Biochemist: A phenylalanine projects from a helix of our target, a bacterial Roadblock/LC7 family protein, toward a 70-residue minibinder. How do the two fit together?

The target sequence is: MSLDKGLQKVMSEVPGCIACGYVDMVSGMNLGVKTVESHPAEVIELVAAATAEMFQGQTISMIERLFKKARGVKDDGSHFINEIIFTSGNLIHVMLRGKKHTEHALVVVCPTSTNLGMALSKARLVLESVENSL

The starting binder is: RNEDDIVAQLYLRGITPDGVRLFIIIKIFKDKQIDVDVTEVDKKGNVTPYDLVLHIDDDGNVKVDSMIIN

The two are predicted to dock like this:
Amino acid sequence: MSLDKGLQKVMSEVPGCIACGYVDMVSGMNLGVKTVESHPAEVIELVAAATAEMFQGQTISMIERLFKKARGVKDDGSHFINEIIFTSGNLIHVMLRGKKHTEHALVVVCPTSTNLGMALSKARLVLESVENSL
Amino acid sequence: RNEDDIVAQLYLRGITPDGVRLFIIIKIFKDKQIDVDVTEVDKKGNVTPYDLVLHIDDDGNVKVDSMIIN
């Protein structure tokens, strides 16, 4: 299955999904994007950069370092925070770090009316499928 | 703190290599204060909640103000 077909599957299987992207967090750029309607390219690229910053930014990295310090573990730069969910206006943003490719992230955008548990379950399954085909 | 002062709220999940599940709420305030509520659940199901207070300084760097063990 290609990335393009994997993202089409996200759009069809995740309830209420209006946009999704697969992000390379090292570059901060989309490897692929699908939306219900056309969107300006600069908005789509801004979402990719923001996703990378959330997973790799100072606040989350500080939490990971403090956890390791409290356990007497050396900070090796590893990340164990893998899922980020936030709401903005009428939308829920779900960001899932890749399990096979930990430098990648799937971003899914749904309305706040969406069944979040089902959206998370479906998004995790599609992410797994996409990673297996890369 | 007053919820009207929150500019961002995030829900995070993770699992450490030794199997500790993490459930984290981050609240970012207008004055650049950051409240972090952490809940740890170990493999045996023991729950350990704690809080962090951080802030963003004038240079844009995140600094630790306190840690509160509950």
């Amino acid at each position: 299955m290609s990335l393009d077909k994997g993202l089409q599957k996200v759009m069809s299987e995740v309830p209420g999904c209006i946009a999704c992207g697969y992000v390379d967090m090292v570059s901060g750029m989309n490897l692929g994007v699908k939306t219900v309607e056309s969107h300006p390219a600069e908005v789509i690229e801004l979402v990719a950069a923001a996703t990378a910053e959330m997973f790799q930014g100072q606040t989350i990295s500080m939490i990971e370092r403090l956890f390791k310090k409290a356990r007497g573990v050396k900070d090796d730069g590893s990340h164990f925070i893998n899922e980020i969910i936030f709401t903005s206006g009428n939308l829920i943003h779900v960001m899932l770090r890749g399990k096979k490719h930990t430098e990648h992230a799937l971003v899914v955008v749904c309305p706040t009316s969406t069944n979040l548990g089902m959206a998370l379950s479906k998004a995790r399954l599609v992410l797994e499928s996409v990673e297996n085909s890369l | 703190r007053n919820e009207d002062d929150i500019v961002a709220q995030l829900y995070l999940r993770g699992i450490t290599p030794d199997g500790v599940r993490l459930f984290i709420i981050i609240k970012i305030f207008k004055d650049k204060q950051i409240d972090v509520d952490v809940t740890e659940v170990d493999k045996k199901g023991n729950v350990t909640p704690y809080d962090l207070v951080l802030h963003i300084d004038d240079d844009g760097n995140v600094k630790v103000d306190s840690m509160i063990i509950n």

Structural biologist: That is target Phe67, which meets binder Thr16, Val20, Leu22 and Glu40. The binder's sheet covers the target's helical Met62, Ile63 and Leu66, while its first strand pairs with the target backbone between Phe80 and Ile85. All structures are predictions, and each effect on binding is computed, not measured.

Biochemist: We compare each candidate with the incumbent, the best binder so far. What do the substitutions Val36 to Ile and Glu40 to Asp do?

Structural biologist: They are predicted to be deleterious. Both third-strand positions keep their partners: Ile36 touches target Ile63, and Asp40 meets target Phe67 and Arg71. However, the backbones of binder Gly60 and Val62 lose their hydrogen bonds to target Gln58, which may explain the cost.

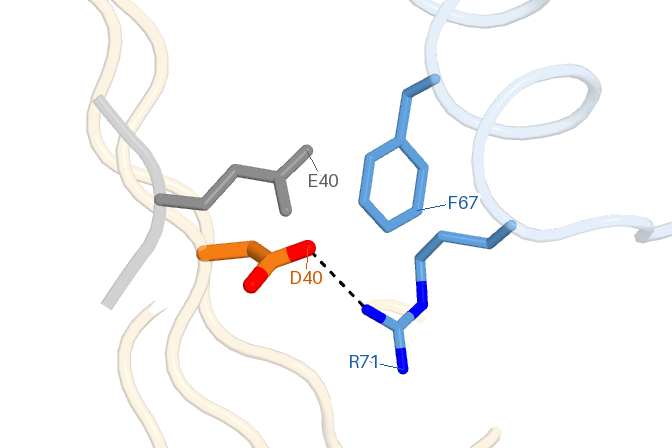
Glu40 to Asp beside target Phe67 and Arg71, with the old side chain gray, the new one orange and target residues blue. These views use one predicted model apiece and draw its polar contacts as dashes; some don't hold up in repeat predictions, and the text doesn't count them.

Biochemist: And Ile15 to Tyr with Ile26 to Gln?

Structural biologist: The pair is predicted to be neutral, so the incumbent stays. Binder position 15 bonds to target Phe80 through its backbone, which either residue provides. On the second strand, Gln26 only grazes target Thr59 and Ile63, where isoleucine packs, but new contacts elsewhere may compensate.

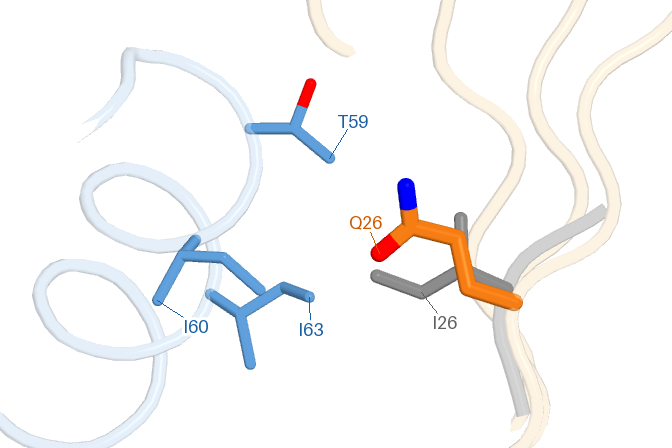
Ile26 to Gln near target Thr59, Ile60 and Ile63.

Biochemist: What about Arg13 to Asp?

Structural biologist: That candidate is predicted to bind more weakly. The first strand still pairs with target Asn82 and Glu83. Arginine sits near the like-charged target Arg124, whereas aspartate faces the acidic Glu83, plausibly a costlier repulsion.

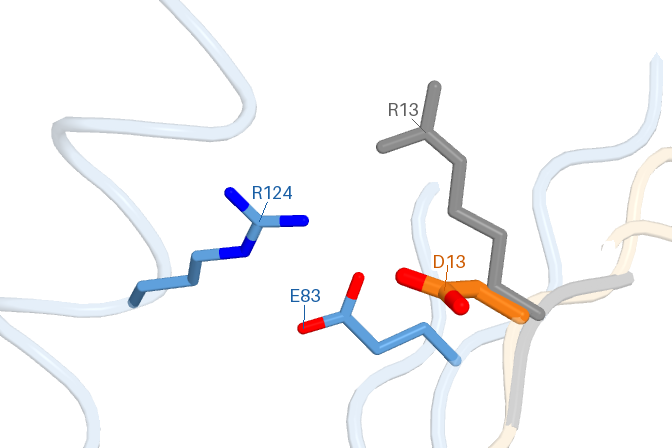
Arg13 to Asp with target Glu83 and Arg124.

Biochemist: How does Leu12 to Glu fare?

Structural biologist: It is predicted to be deleterious. The leucine rests against target Ile60 and Ile81. Glutamate reaches both, plus target Ile84, but burying a charge among hydrocarbon side chains probably costs more than the contact returns.

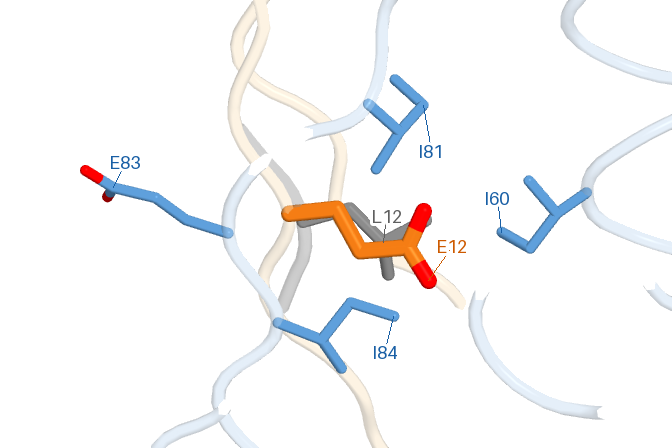
Leu12 to Glu among target Ile60, Ile81, Glu83 and Ile84.

Biochemist: And Ile28 to Phe?

Structural biologist: This is predicted to be beneficial, and it becomes the incumbent. The second-strand isoleucine has no lasting target contact, while the larger ring reaches target Thr59, likely extending the packed surface.

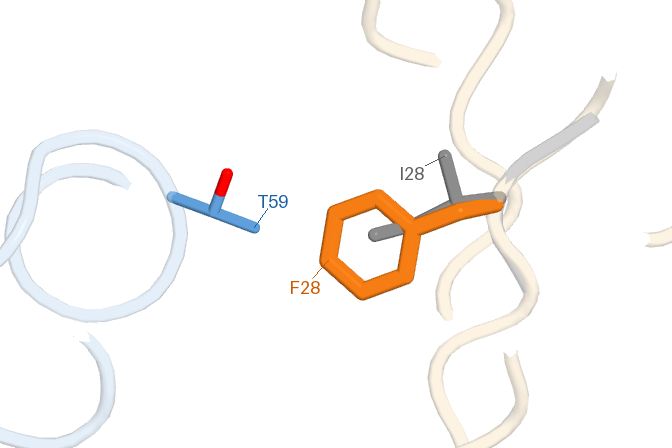
Ile28 to Phe beside target Thr59.

Biochemist: What happens with Leu12 to Val and Gly60 to Glu?

Structural biologist: The candidate is predicted to bind far more tightly, and both substitutions carry forward. Val12 keeps leucine's contacts with target Ile60, Ile81 and Ile84, and binder Glu60, on the fifth strand, keeps the backbone bond to target Gln58. Binder Arg13 trades its proximity to target Arg124 for a salt bridge with target Glu83. That may help, but this pair alone cannot assign the credit.

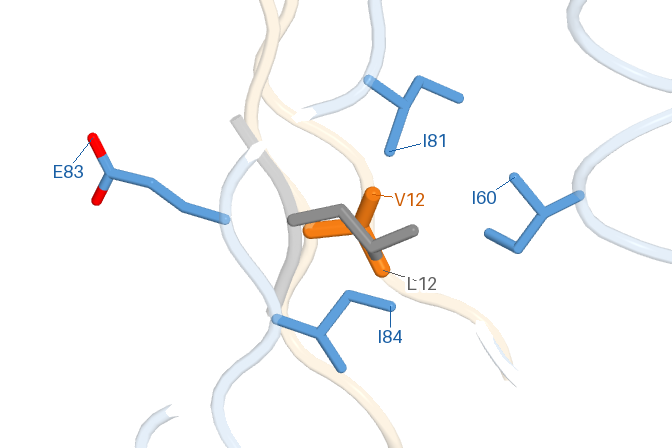
Leu12 to Val among target Ile60, Ile81, Glu83 and Ile84.

Biochemist: What about Asn61 to Ser with Val62 to Lys?

Structural biologist: They are predicted to be strongly deleterious. Binder Asn61 only brushes target Gln58, but Val62 packs against it and bonds to it through the backbone. Neither replacement holds a target contact. Binder Glu60 also releases Gln58, and binder Leu52 and Val64 leave target Leu66, suggesting that this edge of the sheet lifts away.

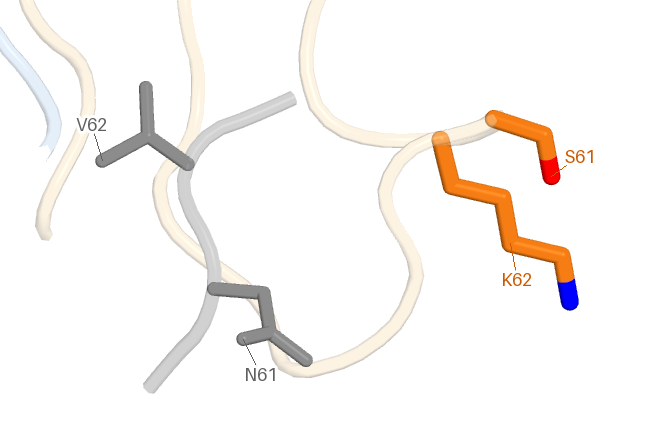
Asn61 to Ser and Val62 to Lys, with the old binder laid onto the new pose.

Biochemist: And Asp18 to Asn with Val20 to Ala?

Structural biologist: Predicted binding is essentially unchanged. The binder's loop loses Asp18's salt bridge to target Arg71, and alanine loses valine's faint touch on target Phe67 and Arg71. Binder Tyr50 picks up both partners, perhaps compensating.

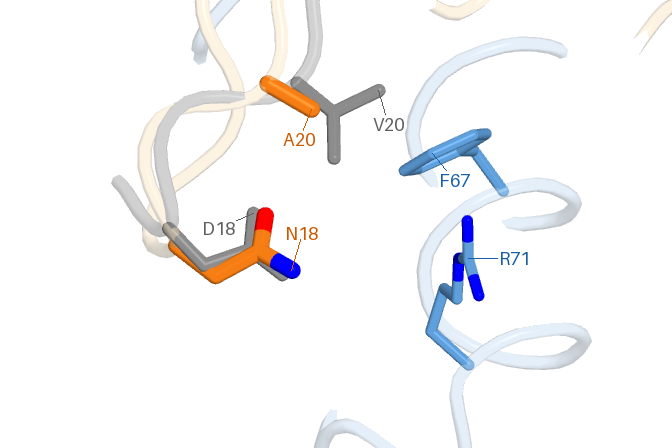
Asp18 to Asn and Val20 to Ala near target Phe67 and Arg71.

Biochemist: How about Val20 to Ile with Val64 to Leu?

Structural biologist: These are predicted to be neutral too. Ile20 still only skims target Phe67 and Arg71. On the fifth strand, Leu64 keeps target Leu66 but gives up target Met62, which binder Val62 now covers.

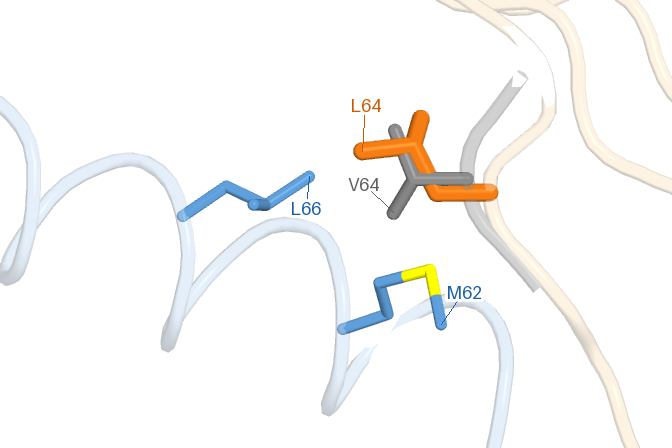
Val64 to Leu beside target Met62 and Leu66.

Biochemist: What do Ala8 to Leu and Val38 to Leu do?

Structural biologist: Together they are predicted to be beneficial, giving a new incumbent. Neither original residue has a stable target contact. Now Leu8 reaches target Phe86 from the first strand, and Leu38 reaches target Phe67 from the third, joined by binder Tyr50. Longer nonpolar side chains plausibly fill gaps, though either substitution could dominate.

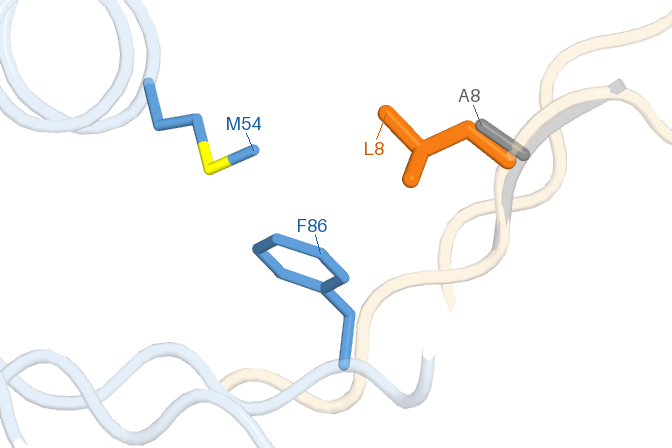
Ala8 to Leu near target Met54 and Phe86.

Biochemist: And Tyr11 to Phe with Tyr50 to Gly?

Structural biologist: This candidate is predicted to bind more weakly. Phe11 preserves the backbone pairing with target Ile85. Glycine removes the fourth-strand ring from target Phe67, binder Leu38 loses that contact too, and binder Arg13 loses its salt bridge. Any of these could contribute.

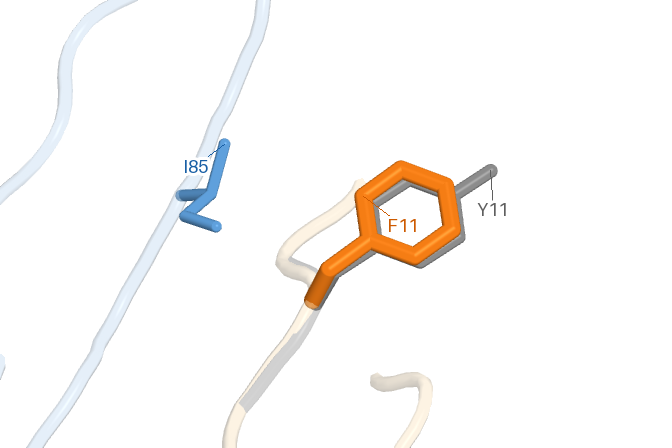
Tyr11 to Phe beside target Ile85.

Biochemist: What about Gly14 to Met with Val62 to Ser?

Structural biologist: The pair is predicted to be strongly deleterious. In the incumbent, Gly14 lightly touches target Phe80, Ile81 and Asn82, while Val62 rests on target Gln58 and Met62. The candidate cannot be placed reliably, so crowding by methionine and lost packing with serine remain conjectures.

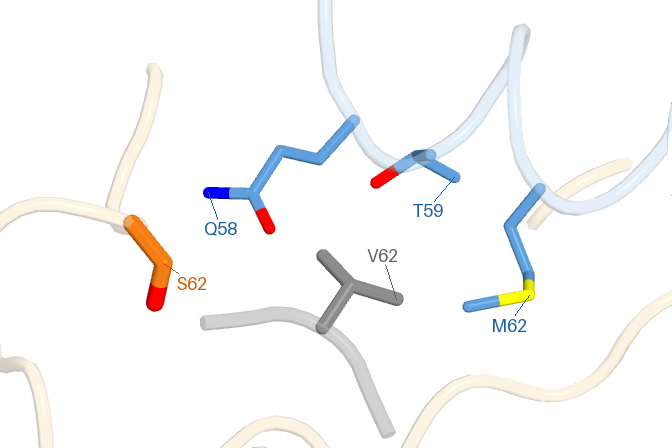
Val62 to Ser, laid onto the earlier design's pose, near target Gln58, Thr59 and Met62.

Biochemist: How do Ile24 to Val and Leu54 to Tyr fare?

Structural biologist: Much weaker binding is predicted. The shorter Val24 leaves target Ile81. On the fourth strand, Tyr54 keeps leucine's partner, target Met62, and adds a hydrogen bond to target Thr59, yet binder Leu38 and Tyr50 come off target Phe67. The redistributed bulk may seat the sheet less well.

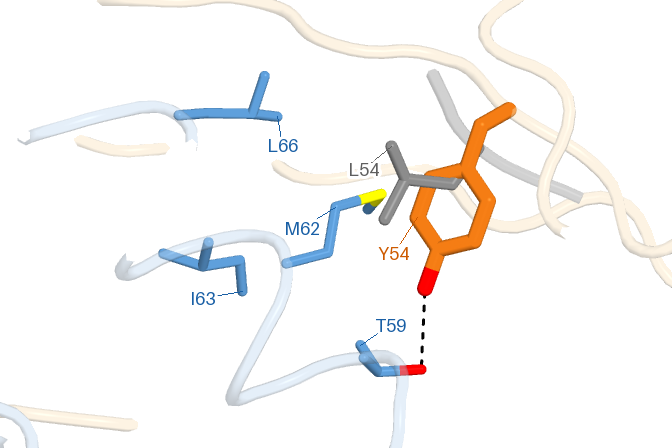
Leu54 to Tyr among target Thr59, Met62, Ile63 and Leu66.

Biochemist: And Val20 to Trp with Leu52 to Tyr?

Structural biologist: They are predicted to be deleterious. Trp20 leans on target Arg71, which valine hardly reaches, and Tyr52 retains target Leu66. Meanwhile binder Leu10 loses target Met54 and binder Thr16 loses target Phe80, so the added bulk may shift the first strand.

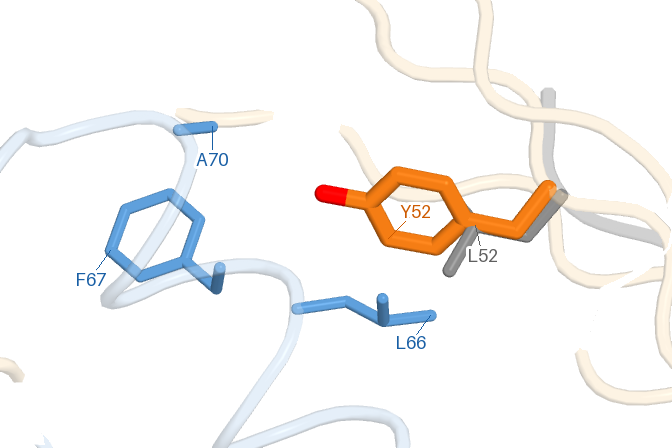
Leu52 to Tyr near target Leu66, Phe67 and Ala70.

Biochemist: What happens with Glu40 to Ser and Val64 to Phe?

Structural biologist: The predicted effect is neutral. Ser40 still touches target Phe67, and Phe64 covers target Met62 and Leu66 as valine does. There seems to be room for the ring.

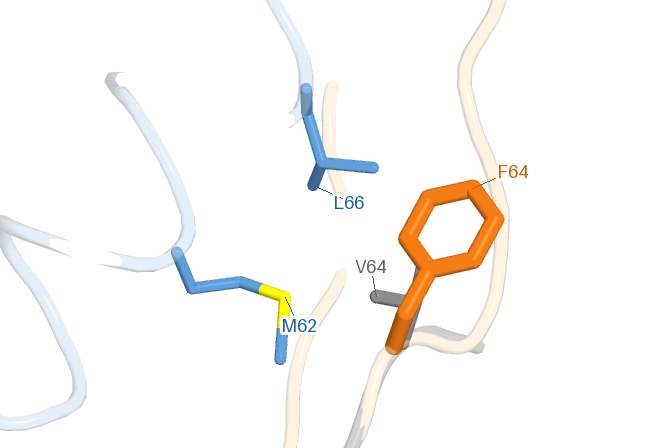
Val64 to Phe beside target Met62 and Leu66.

Biochemist: And Val12 to Leu, restoring the starting residue?

Structural biologist: It is predicted to be neutral, so valine stays. Both fit against target Ile60, Ile81 and Ile84. This points to binder Gly60 to Glu as the source of the earlier large gain, although the background has changed and the glutamate's own contacts do not explain it.

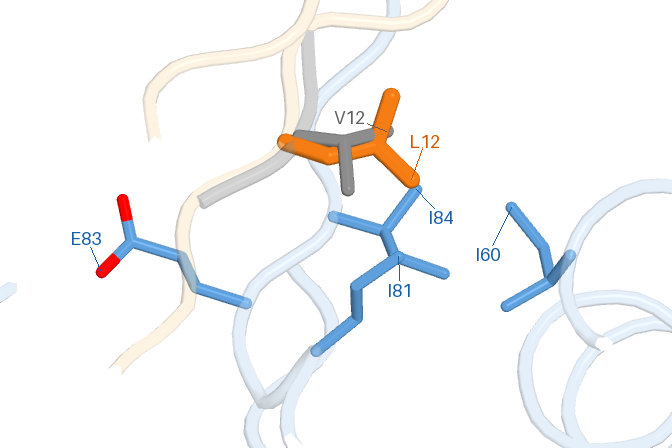
Val12 to Leu among target Ile60, Ile81, Glu83 and Ile84.

Biochemist: What about Asn61 to Asp with Val64 to Leu?

Structural biologist: The candidate is predicted to bind about as tightly as the incumbent. Asp61, like asparagine, only grazes target Gln58. Leu64 again keeps target Leu66 and drops target Met62, a contact that appears dispensable here.

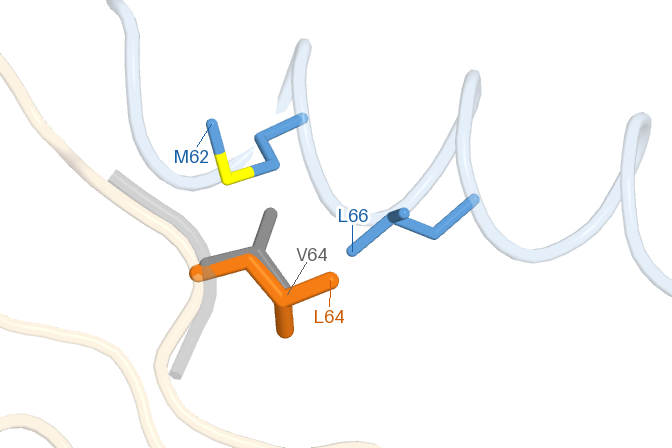
Val64 to Leu with target Met62 and Leu66.

Biochemist: And Met67 to Phe on the binder?

Structural biologist: That is predicted to be neutral. The fifth-strand ring keeps methionine's contact with target Leu66 and adds target Ala70, to no evident advantage.

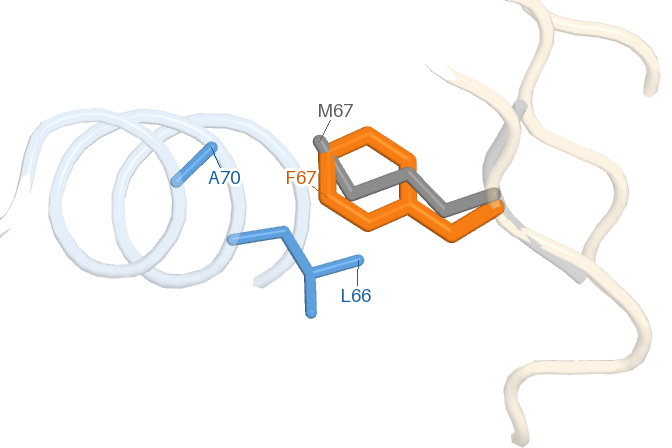
Binder Met67 to Phe beside target Leu66 and Ala70.

Biochemist: Which design is best overall?

Structural biologist: The incumbent carrying Ala8 to Leu, Leu12 to Val, Ile28 to Phe, Val38 to Leu and Gly60 to Glu. It is predicted to bind far more tightly than the starting binder, with a confidently modelled interface.

Its sequence is: RNEDDIVLQLYVRGITPDGVRLFIIIKFFKDKQIDVDLTEVDKKGNVTPYDLVLHIDDDENVKVDSMIIN

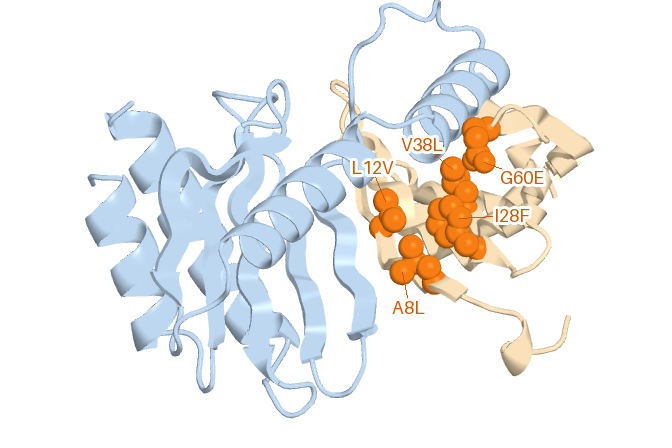
The whole final complex, with the target pale blue, the binder pale orange and side chains that differ from the start as orange spheres.

Biochemist: So what does this target want from a binder?

Structural biologist: The predictions favor a nonpolar sheet face held by hydrogen bonds at both edges. Binder positions 11, 13 and 15 pair with the target backbone, while the backbones of binder Glu60 and Val62 bond to target Gln58. They favor valine or leucine at binder position 12, phenylalanine at 28, and leucines at 8 and 38 together, with binder Leu22, Leu38 and Tyr50 gathered around target Phe67. Binder positions 64 and 67 accept different hydrophobic side chains without gain.

They disfavor acidic residues at binder positions 12 and 13. Judging only from paired substitutions, they also favor keeping binder Ile24, Tyr50, Leu54 and Val62, and avoiding lysine or serine at 62, methionine at 14, and large aromatics at 20 and 52 together.